User: What is the target, and where is its site?

Advisor: It is a TfoX N-terminal domain-containing protein from Agrococcus. The site centres on two strands and the loop joining them, flanked by a helix and a basic stretch near the C-terminus.

User: The target sequence is: MPNRPETLERILAALDPLPIRLQSMFGEHALYCDDRIFAFVCDDTLLLKLVPEAAELTEPLARGEAYPGSKPYGIVEVDRLGDVDWLHETVQTIAATQVPKPRKPSAARSAKPGR
The starting binder, a nanobody, is: QVQLVESGGGLVQPGGSLRLSCAASGFASAGLIISSMGWFRQAPGQGLEAVAAIDIDGDMIYYADSVKGRFTISRDNSKNTLYLQMNSLRAEDTAVYYCAAEASPRGNPVELIYYWGQGTLVTVSS

Predicted starting complex, target first:
Amino acid sequence: MPNRPETLERILAALDPLPIRLQSMFGEHALYCDDRIFAFVCDDTLLLKLVPEAAELTEPLARGEAYPGSKPYGIVEVDRLGDVDWLHETVQTIAATQVPKPRKPSAARSAKPGR
Amino acid sequence: QVQLVESGGGLVQPGGSLRLSCAASGFASAGLIISSMGWFRQAPGQGLEAVAAIDIDGDMIYYADSVKGRFTISRDNSKNTLYLQMNSLRAEDTAVYYCAAEASPRGNPVELIYYWGQGTLVTVSS
Repeated sequence: MPNRPETLERILAALDPLPIRLQSMFGEHALYCDDRIFAFVCDDTLLLKLVPEAAELTEPLARGEAYPGSKPYGIVEVDRLGDVDWLHETVQTIAATQVPKPRKPSAARSAKPGR
Repeated sequence: QVQLVESGGGLVQPGGSLRLSCAASGFASAGLIISSMGWFRQAPGQGLEAVAAIDIDGDMIYYADSVKGRFTISRDNSKNTLYLQMNSLRAEDTAVYYCAAEASPRGNPVELIYYWGQGTLVTVSS
């Protein structure tokens, strides 16, 4: 199922003011912080990449697959989006382990000074 | 004008190969940013099936279970061209194959607009 715009907007609002870039593939999405991928959104569900550096932060999360047979991801339940300090620390910790993948400038709404 | 143009379809024997191409043009001048491209197919009397897809940065790649290991999606970023290498073709791969692009207006990445090519027929038959 394609992600609903309302779901994406709620997730993006919880991540503000981190420098987030949203990339879609036919209704499913990848999320980048400072051009470093940290999560996917599939079927309206935020799925965090599991990395050893964030293991204590992600340990409480249930595990799920992005698609059948994929590696496991940490499921972020809707109520955890309100835990902003945990969310931002976790996202930044995951993103810091990733190689940046910049691309040509995205739409103006997502292109902030300092990106 | 926004356009997707497929090529490379045709008649092939089982076990054979084909390479489909899809050239995308006109998106930037229309204020659109392509987020992903993909191949979809429709066999006679069947619904539309997603075959393979790839995001513009190559971070996400999808294959239908029925084509995994036989088909390879790829993209030439410099030419805005999508490819589908189809190997070990089977009769059940017979379909019209459509190129599709997902795009957003500049400044509104949550708004998704879908564009389709005209389709190219692939027939796998003895």
How do they meet?

Advisor: The structures and binding effects here are model predictions, so experiments might show something different. Target Phe26 lies against binder Ser36, Phe40, Ala53, Ala100, Glu102 and Tyr114. Nearby, the binder's CDR loops meet target Gln23, Ser24 and Met25. Numbering is sequential along each chain and follows no antibody scheme.

User: Would G38S/L112D disrupt binding to the target?

Advisor: Yes, predicted binding is far worse. Binder Gly38 in CDR1 grazes target Phe26, and binder Leu112 in CDR3 rests against target Ser24. The mutant cannot be placed reliably, so its contacts are unknown. Serine may crowd the ring, or aspartate may put charge where packing is needed.

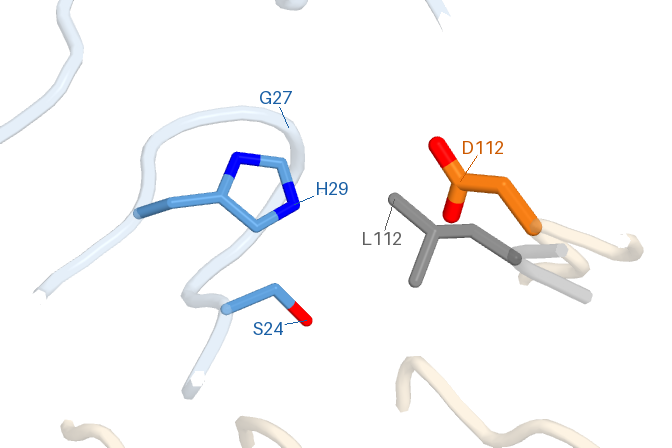
L112D is overlaid on the earlier pose near target Ser24, Gly27 and His29, with the old side chain gray, the new one orange and target residues blue. Throughout, dashed lines are the polar contacts of just the one model drawn; only those that persist from model to model count as bonds in the text.

User: Tell me whether the D55S/V110A mutant gains or loses affinity.

Advisor: It is predicted to lose a great deal. Binder Asp55 in CDR2 contacts target Gln23, and binder Val110 in CDR3 meets Leu8 on the target helix. Both replacements are smaller and may leave gaps, though no dependable pose emerges to show this.

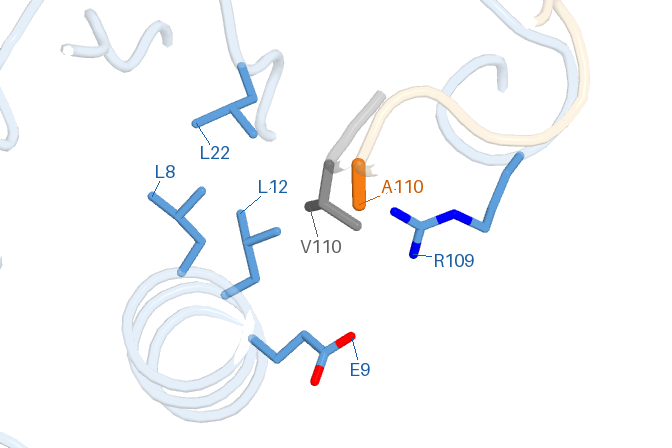
V110A is overlaid on the earlier pose near target Leu8, Glu9 and Leu12.

User: If S35D/A53G were made, would binding suffer?

Advisor: Yes, modelled binding suffers badly. Binder Ser35 in CDR1 hydrogen-bonds to target Gln23 and Ser24, while binder Ala53 touches target Met25 and Phe26. The mutant's placement is uncertain. Burying a charge and removing a methyl group are both plausible costs.

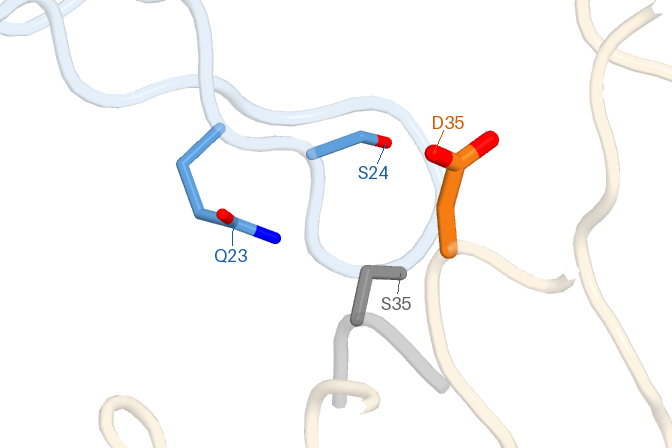
S35D is shown beside target Gln23 and Ser24.

User: Following S35D/S36L, how does the binder compare with the running best?

Advisor: It is expected to bind far worse than the starting design, which remains the running best. Binder Ser36 fits against target Met25 and Phe26 and hydrogen-bonds to the latter's backbone. Leucine is bulkier and lacks the hydroxyl, but there is no trustworthy pose, and S35D could also be responsible.

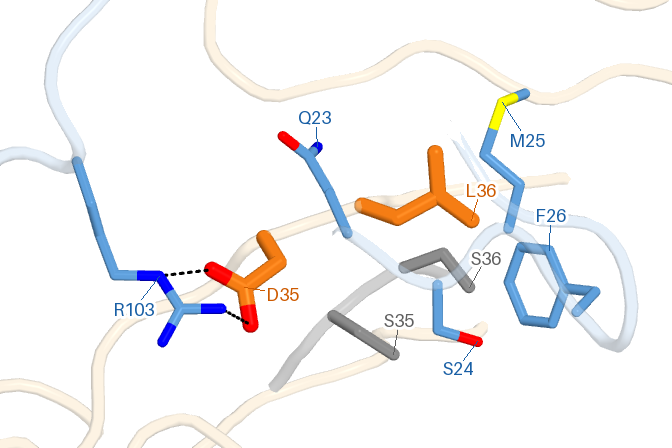
S35D/S36L is shown with target Gln23, Ser24, Met25 and Phe26.

User: Characterise the effect of S35N/V110I on binding.

Advisor: Favourable: predicted binding improves, and this mutant becomes the running best. Binder Asn35 keeps the backbone hydrogen bond to target Gln23 and still touches Ser24, though its hydrogen bond there is gone. Binder Ile110 reaches target Pro5 and Glu9 as well as Leu8. Broader coverage of the helix may explain the gain, but neither mutation is tested alone.

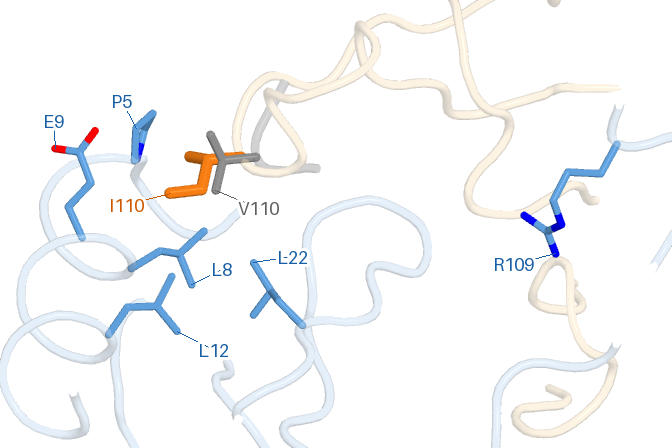
V110I is shown with target Pro5, Leu8 and Glu9.

User: Would N35P/G38K disrupt binding?

Advisor: Yes, severely, according to the prediction. Binder Asn35 makes a backbone hydrogen bond to target Gln23, which proline, rigid and lacking an amide hydrogen, could upset. Lysine may also be too long for the space between binder Gly38 and target Phe26. No convincing complex is available to distinguish these ideas.

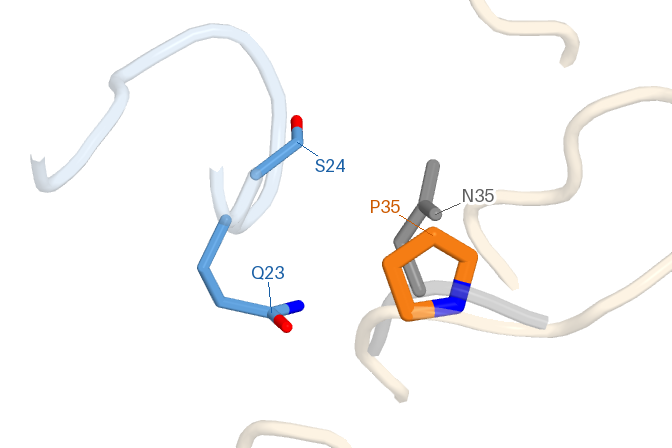
N35P is overlaid on the earlier pose beside target Gln23 and Ser24.

User: Does the I34L/D57I mutant gain or lose affinity?

Advisor: It gains greatly in predicted affinity and becomes the running best. Just before this change, binder Asp57 hydrogen-bonds to target Lys104 and forms a salt bridge with Arg109. Ile57 instead lies against target Gln23, Lys101 and Arg103, whose side chains have nonpolar stems that probably suit isoleucine. Binder residue 34 merely trades a glancing contact with target Arg109 for one with Arg103. Elsewhere, binder Ile33 and Asp55 gain contacts with target Arg103 and Met25 respectively, and binder Asp59 gains a hydrogen bond to target Tyr32.

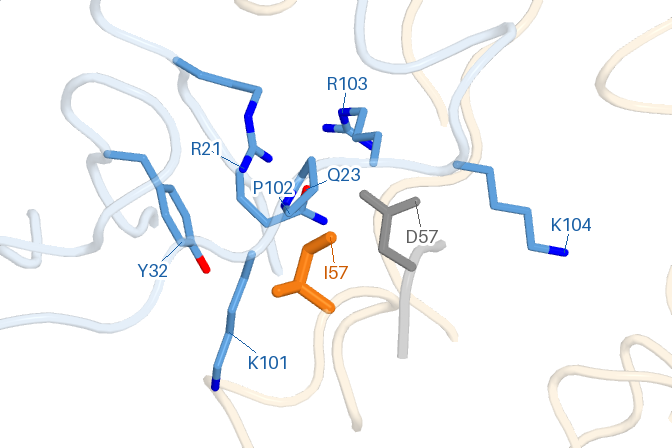
D57I is shown with target Gln23, Lys101, Arg103 and Lys104.

User: If E102L/G107D were made, would binding suffer?

Advisor: Yes, computed binding falls sharply. Binder Glu102 in CDR3 hydrogen-bonds to target Ser24 and the backbone of Phe26 and Gly27, which a leucine side chain cannot do. Binder Gly107 has no consistent target contact, so E102L seems the likelier cause, although the mutant has no reliable pose.

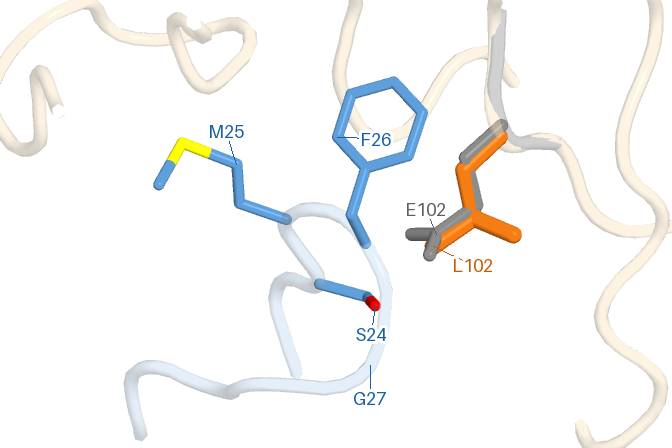
E102L is overlaid on the earlier pose near target Ser24, Phe26 and Gly27.

User: Following N35D/E102L, how does binding compare with the running best?

Advisor: It is predicted to be far worse, with no clear bound arrangement. The binder again loses the Glu102 carboxylate, while Asp35 brings charge to a position beside target Gln23 and Ser24. Either could hurt, as both appear in earlier unfavourable mutants.

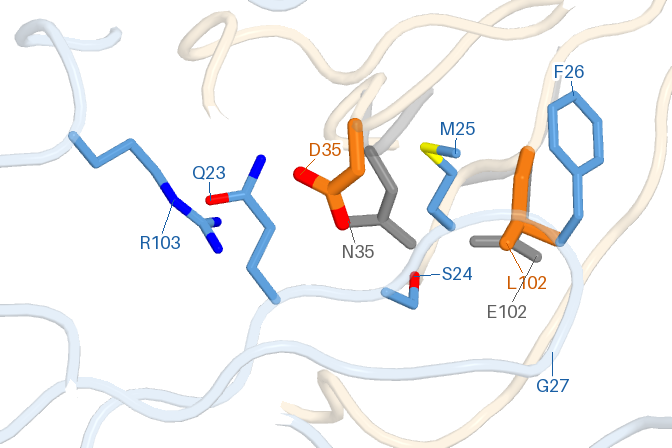
N35D/E102L is shown with target Gln23, Ser24, Phe26 and Gly27.

User: Characterise the effect of I57D/G107Y.

Advisor: Strongly unfavourable for predicted binding. Binder Asp57 regains a backbone hydrogen bond to target Lys104 but gives up isoleucine's packing. Binder Ile33, Asp59 and Met60 also lose contact with target Arg103, Ile37 and Ser24 respectively. Binder Tyr107, like the glycine, makes no lasting contact, which points to position 57 without proving it responsible.

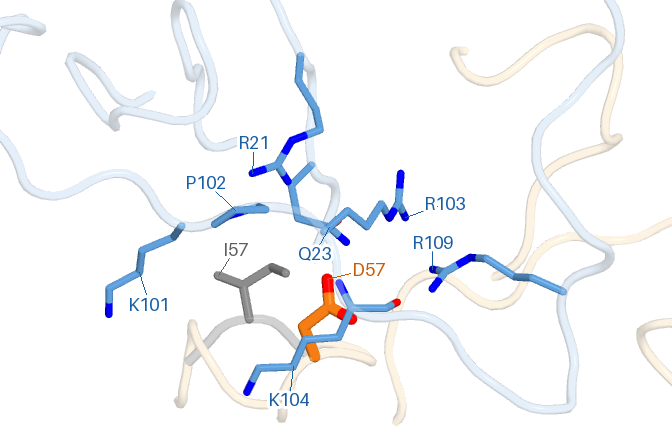
I57D is shown with target Gln23, Lys101, Arg103 and Lys104.

User: Would I56V/I57V disrupt binding?

Advisor: Yes, modelled binding weakens. Binder Val56 sits more firmly against target Gln23 and Arg103 than Ile56 does, but binder Val57 only brushes the surface that Ile57 covers. Binder Asn35, Asp55 and Met60 also lose interactions with target Gln23. Valine may be too short at 57, despite its similar chemistry.

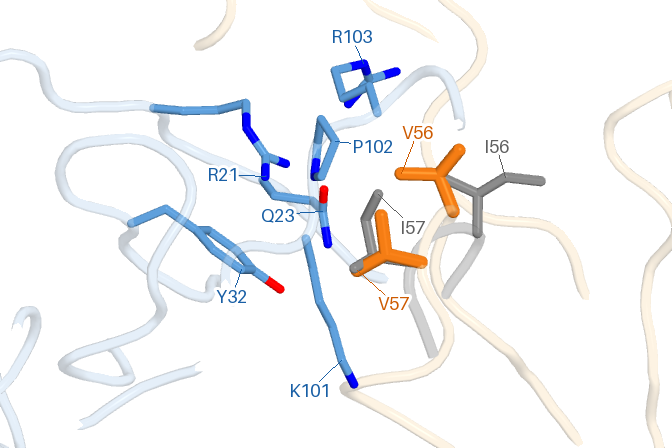
I56V/I57V is shown with target Gln23, Tyr32, Lys101 and Arg103.

User: Tell me whether I56V/I57D gains or loses affinity.

Advisor: It loses heavily in predicted affinity. Binder Val56 settles against target Gln23, and Asp57 replaces isoleucine's packing with a hydrogen bond to that glutamine. Binder Asp55 and Asn35 gain hydrogen bonds too, but Asn35 loses its backbone bond to target Gln23, and binder Ile33 leaves target Arg103. The new polar contacts apparently cannot make up for the lost fit.

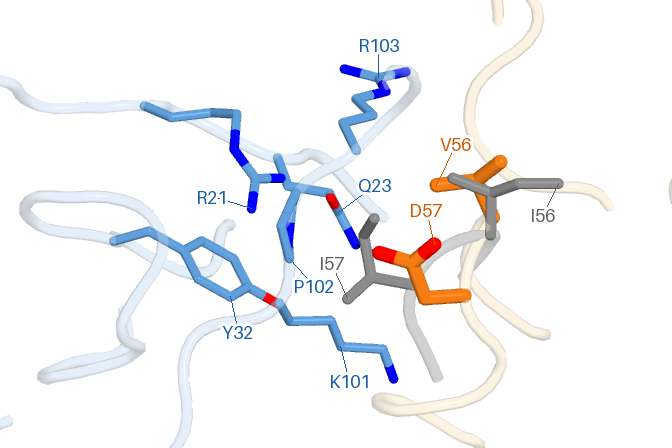
I56V/I57D is shown with target Arg21, Gln23, Lys101 and Arg103.

User: If L34D/D55S were made, would binding suffer?

Advisor: Yes, a large loss is expected. Binder residue 34 still only skims target Arg103, and binder Ser55 keeps target Gln23 but loses Met25. Binder Glu102 picks up that methionine, yet Ile33, Ser36 and Ile57 each lose an interaction, including the serine's hydrogen bond to target Phe26. This suggests that CDR1 and CDR2 shift.

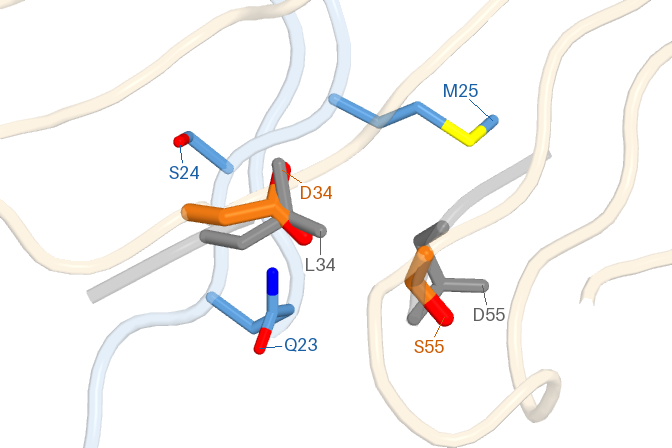
L34D/D55S is shown with target Gln23, Ser24 and Met25.

User: Following I61Y/R106G, how does the binder compare with the running best?

Advisor: It is predicted to bind worse. Binder residue 61 grazes target Met25 as either side chain, and binder residue 106 has no stable contact before or after. Binder Pro109 even gains a backbone hydrogen bond to target His29, and binder Ile110 reaches target Leu22. The contacts do not explain this loss.

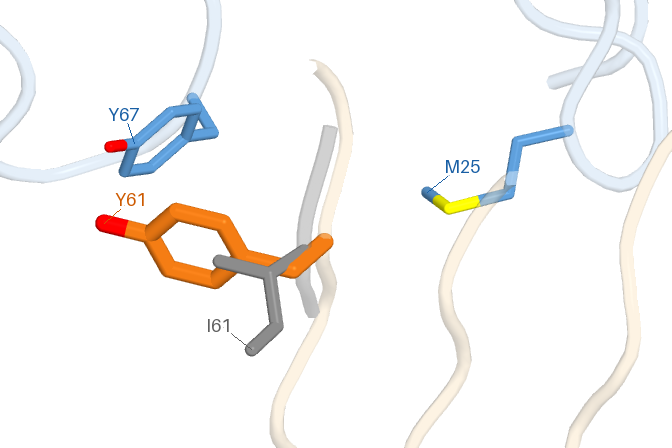
I61Y is shown with target Met25 and Tyr67.

User: Characterise the effect of S36M/G38Q.

Advisor: Very unfavourable: computed binding drops steeply. Binder Ser36 hydrogen-bonds to the backbone of target Ser24 and Phe26, and binder Gly38 lies just beside that phenylalanine. Longer side chains probably crowd the target loop, though the mutant cannot be positioned with confidence.

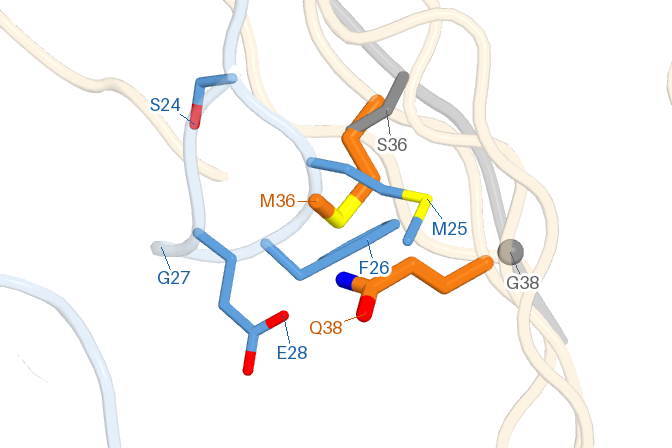
S36M/G38Q is overlaid on the earlier pose near target Ser24, Met25 and Phe26.

User: Would S36G/R106I disrupt binding?

Advisor: Yes, predicted binding is weaker. Binder Gly36 only brushes target Ser24 and Phe26, without serine's hydrogen bonds or close packing, and binder Asp55 loses contact with target Gln23. Neither arginine nor isoleucine at binder position 106 steadily engages the target. Smallness alone therefore seems insufficient at 36.

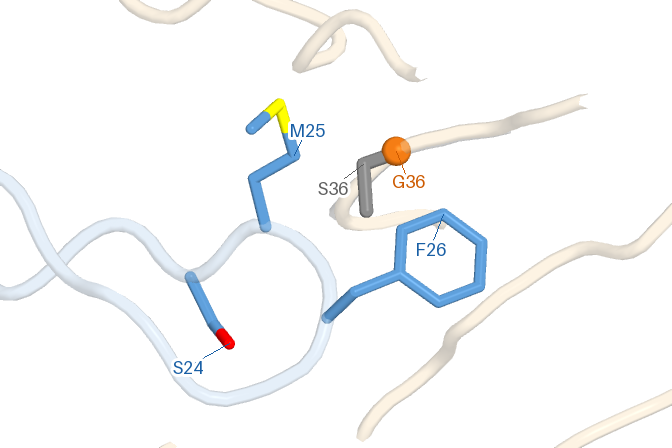
S36G is shown with target Ser24, Met25 and Phe26.

User: Does the S36F/I61A mutant gain or lose affinity?

Advisor: Its predicted affinity is far lower, and its pose is unresolved. Phenylalanine probably cannot fit where binder Ser36 meets the target backbone, and it has no hydroxyl to offer. Alanine may also remove the light contact between binder Ile61 and target Met25.

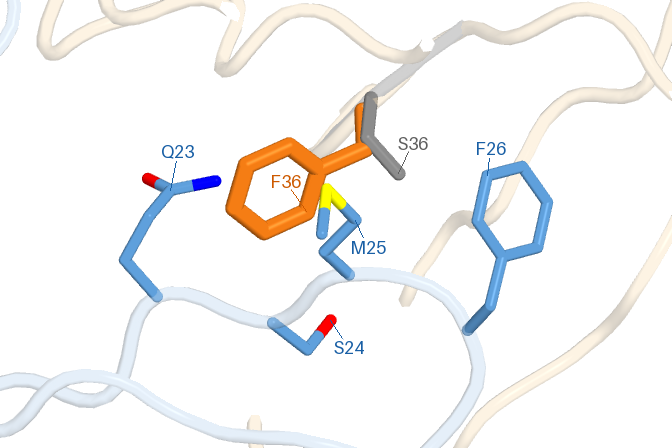
S36F is shown with target Gln23, Ser24, Met25 and Phe26.

User: Which design is best overall?

Advisor: The one carrying I34L/S35N/D57I/V110I. It is predicted to bind far better than the start, with moderate confidence in its interface.

Its sequence is: QVQLVESGGGLVQPGGSLRLSCAASGFASAGLILNSMGWFRQAPGQGLEAVAAIDIIGDMIYYADSVKGRFTISRDNSKNTLYLQMNSLRAEDTAVYYCAAEASPRGNPIELIYYWGQGTLVTVSS

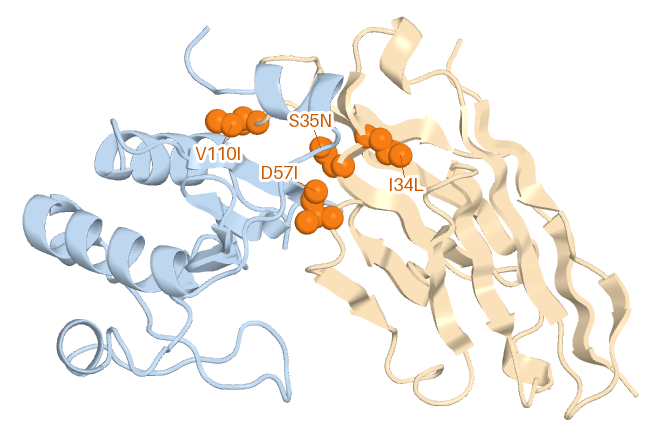
The final complex is shown with the target pale blue, the binder pale orange and the side chains that differ from the start as orange spheres.

User: What does this target want from a binder?

Advisor: The predictions favour a snug pocket for target Phe26, lined by binder Phe40, Ala53, Ala100 and Tyr114, with binder Ser36 and Glu102 hydrogen-bonding to the target backbone. Beside it, they favour a neutral Asn35 on the binder against target Gln23 and Ser24, with binder Asp55 and Met60 covering target Gln23 and Met25.

At the edges, they favour isoleucine at binder position 110 against the helix, and at 57 against target Gln23, Lys101 and Arg103. A basic patch need not call for acid everywhere: binder Asp59 supplies the salt bridge to target Lys101, while position 57 appears better used for packing.

They argue against bulk at binder positions 36 and 38, glycine at 36, aspartate or proline at 35, serine at 55, aspartate or valine at 57, and leucine at 102. Because every mutant pairs two mutations, these preferences for single positions remain inferences.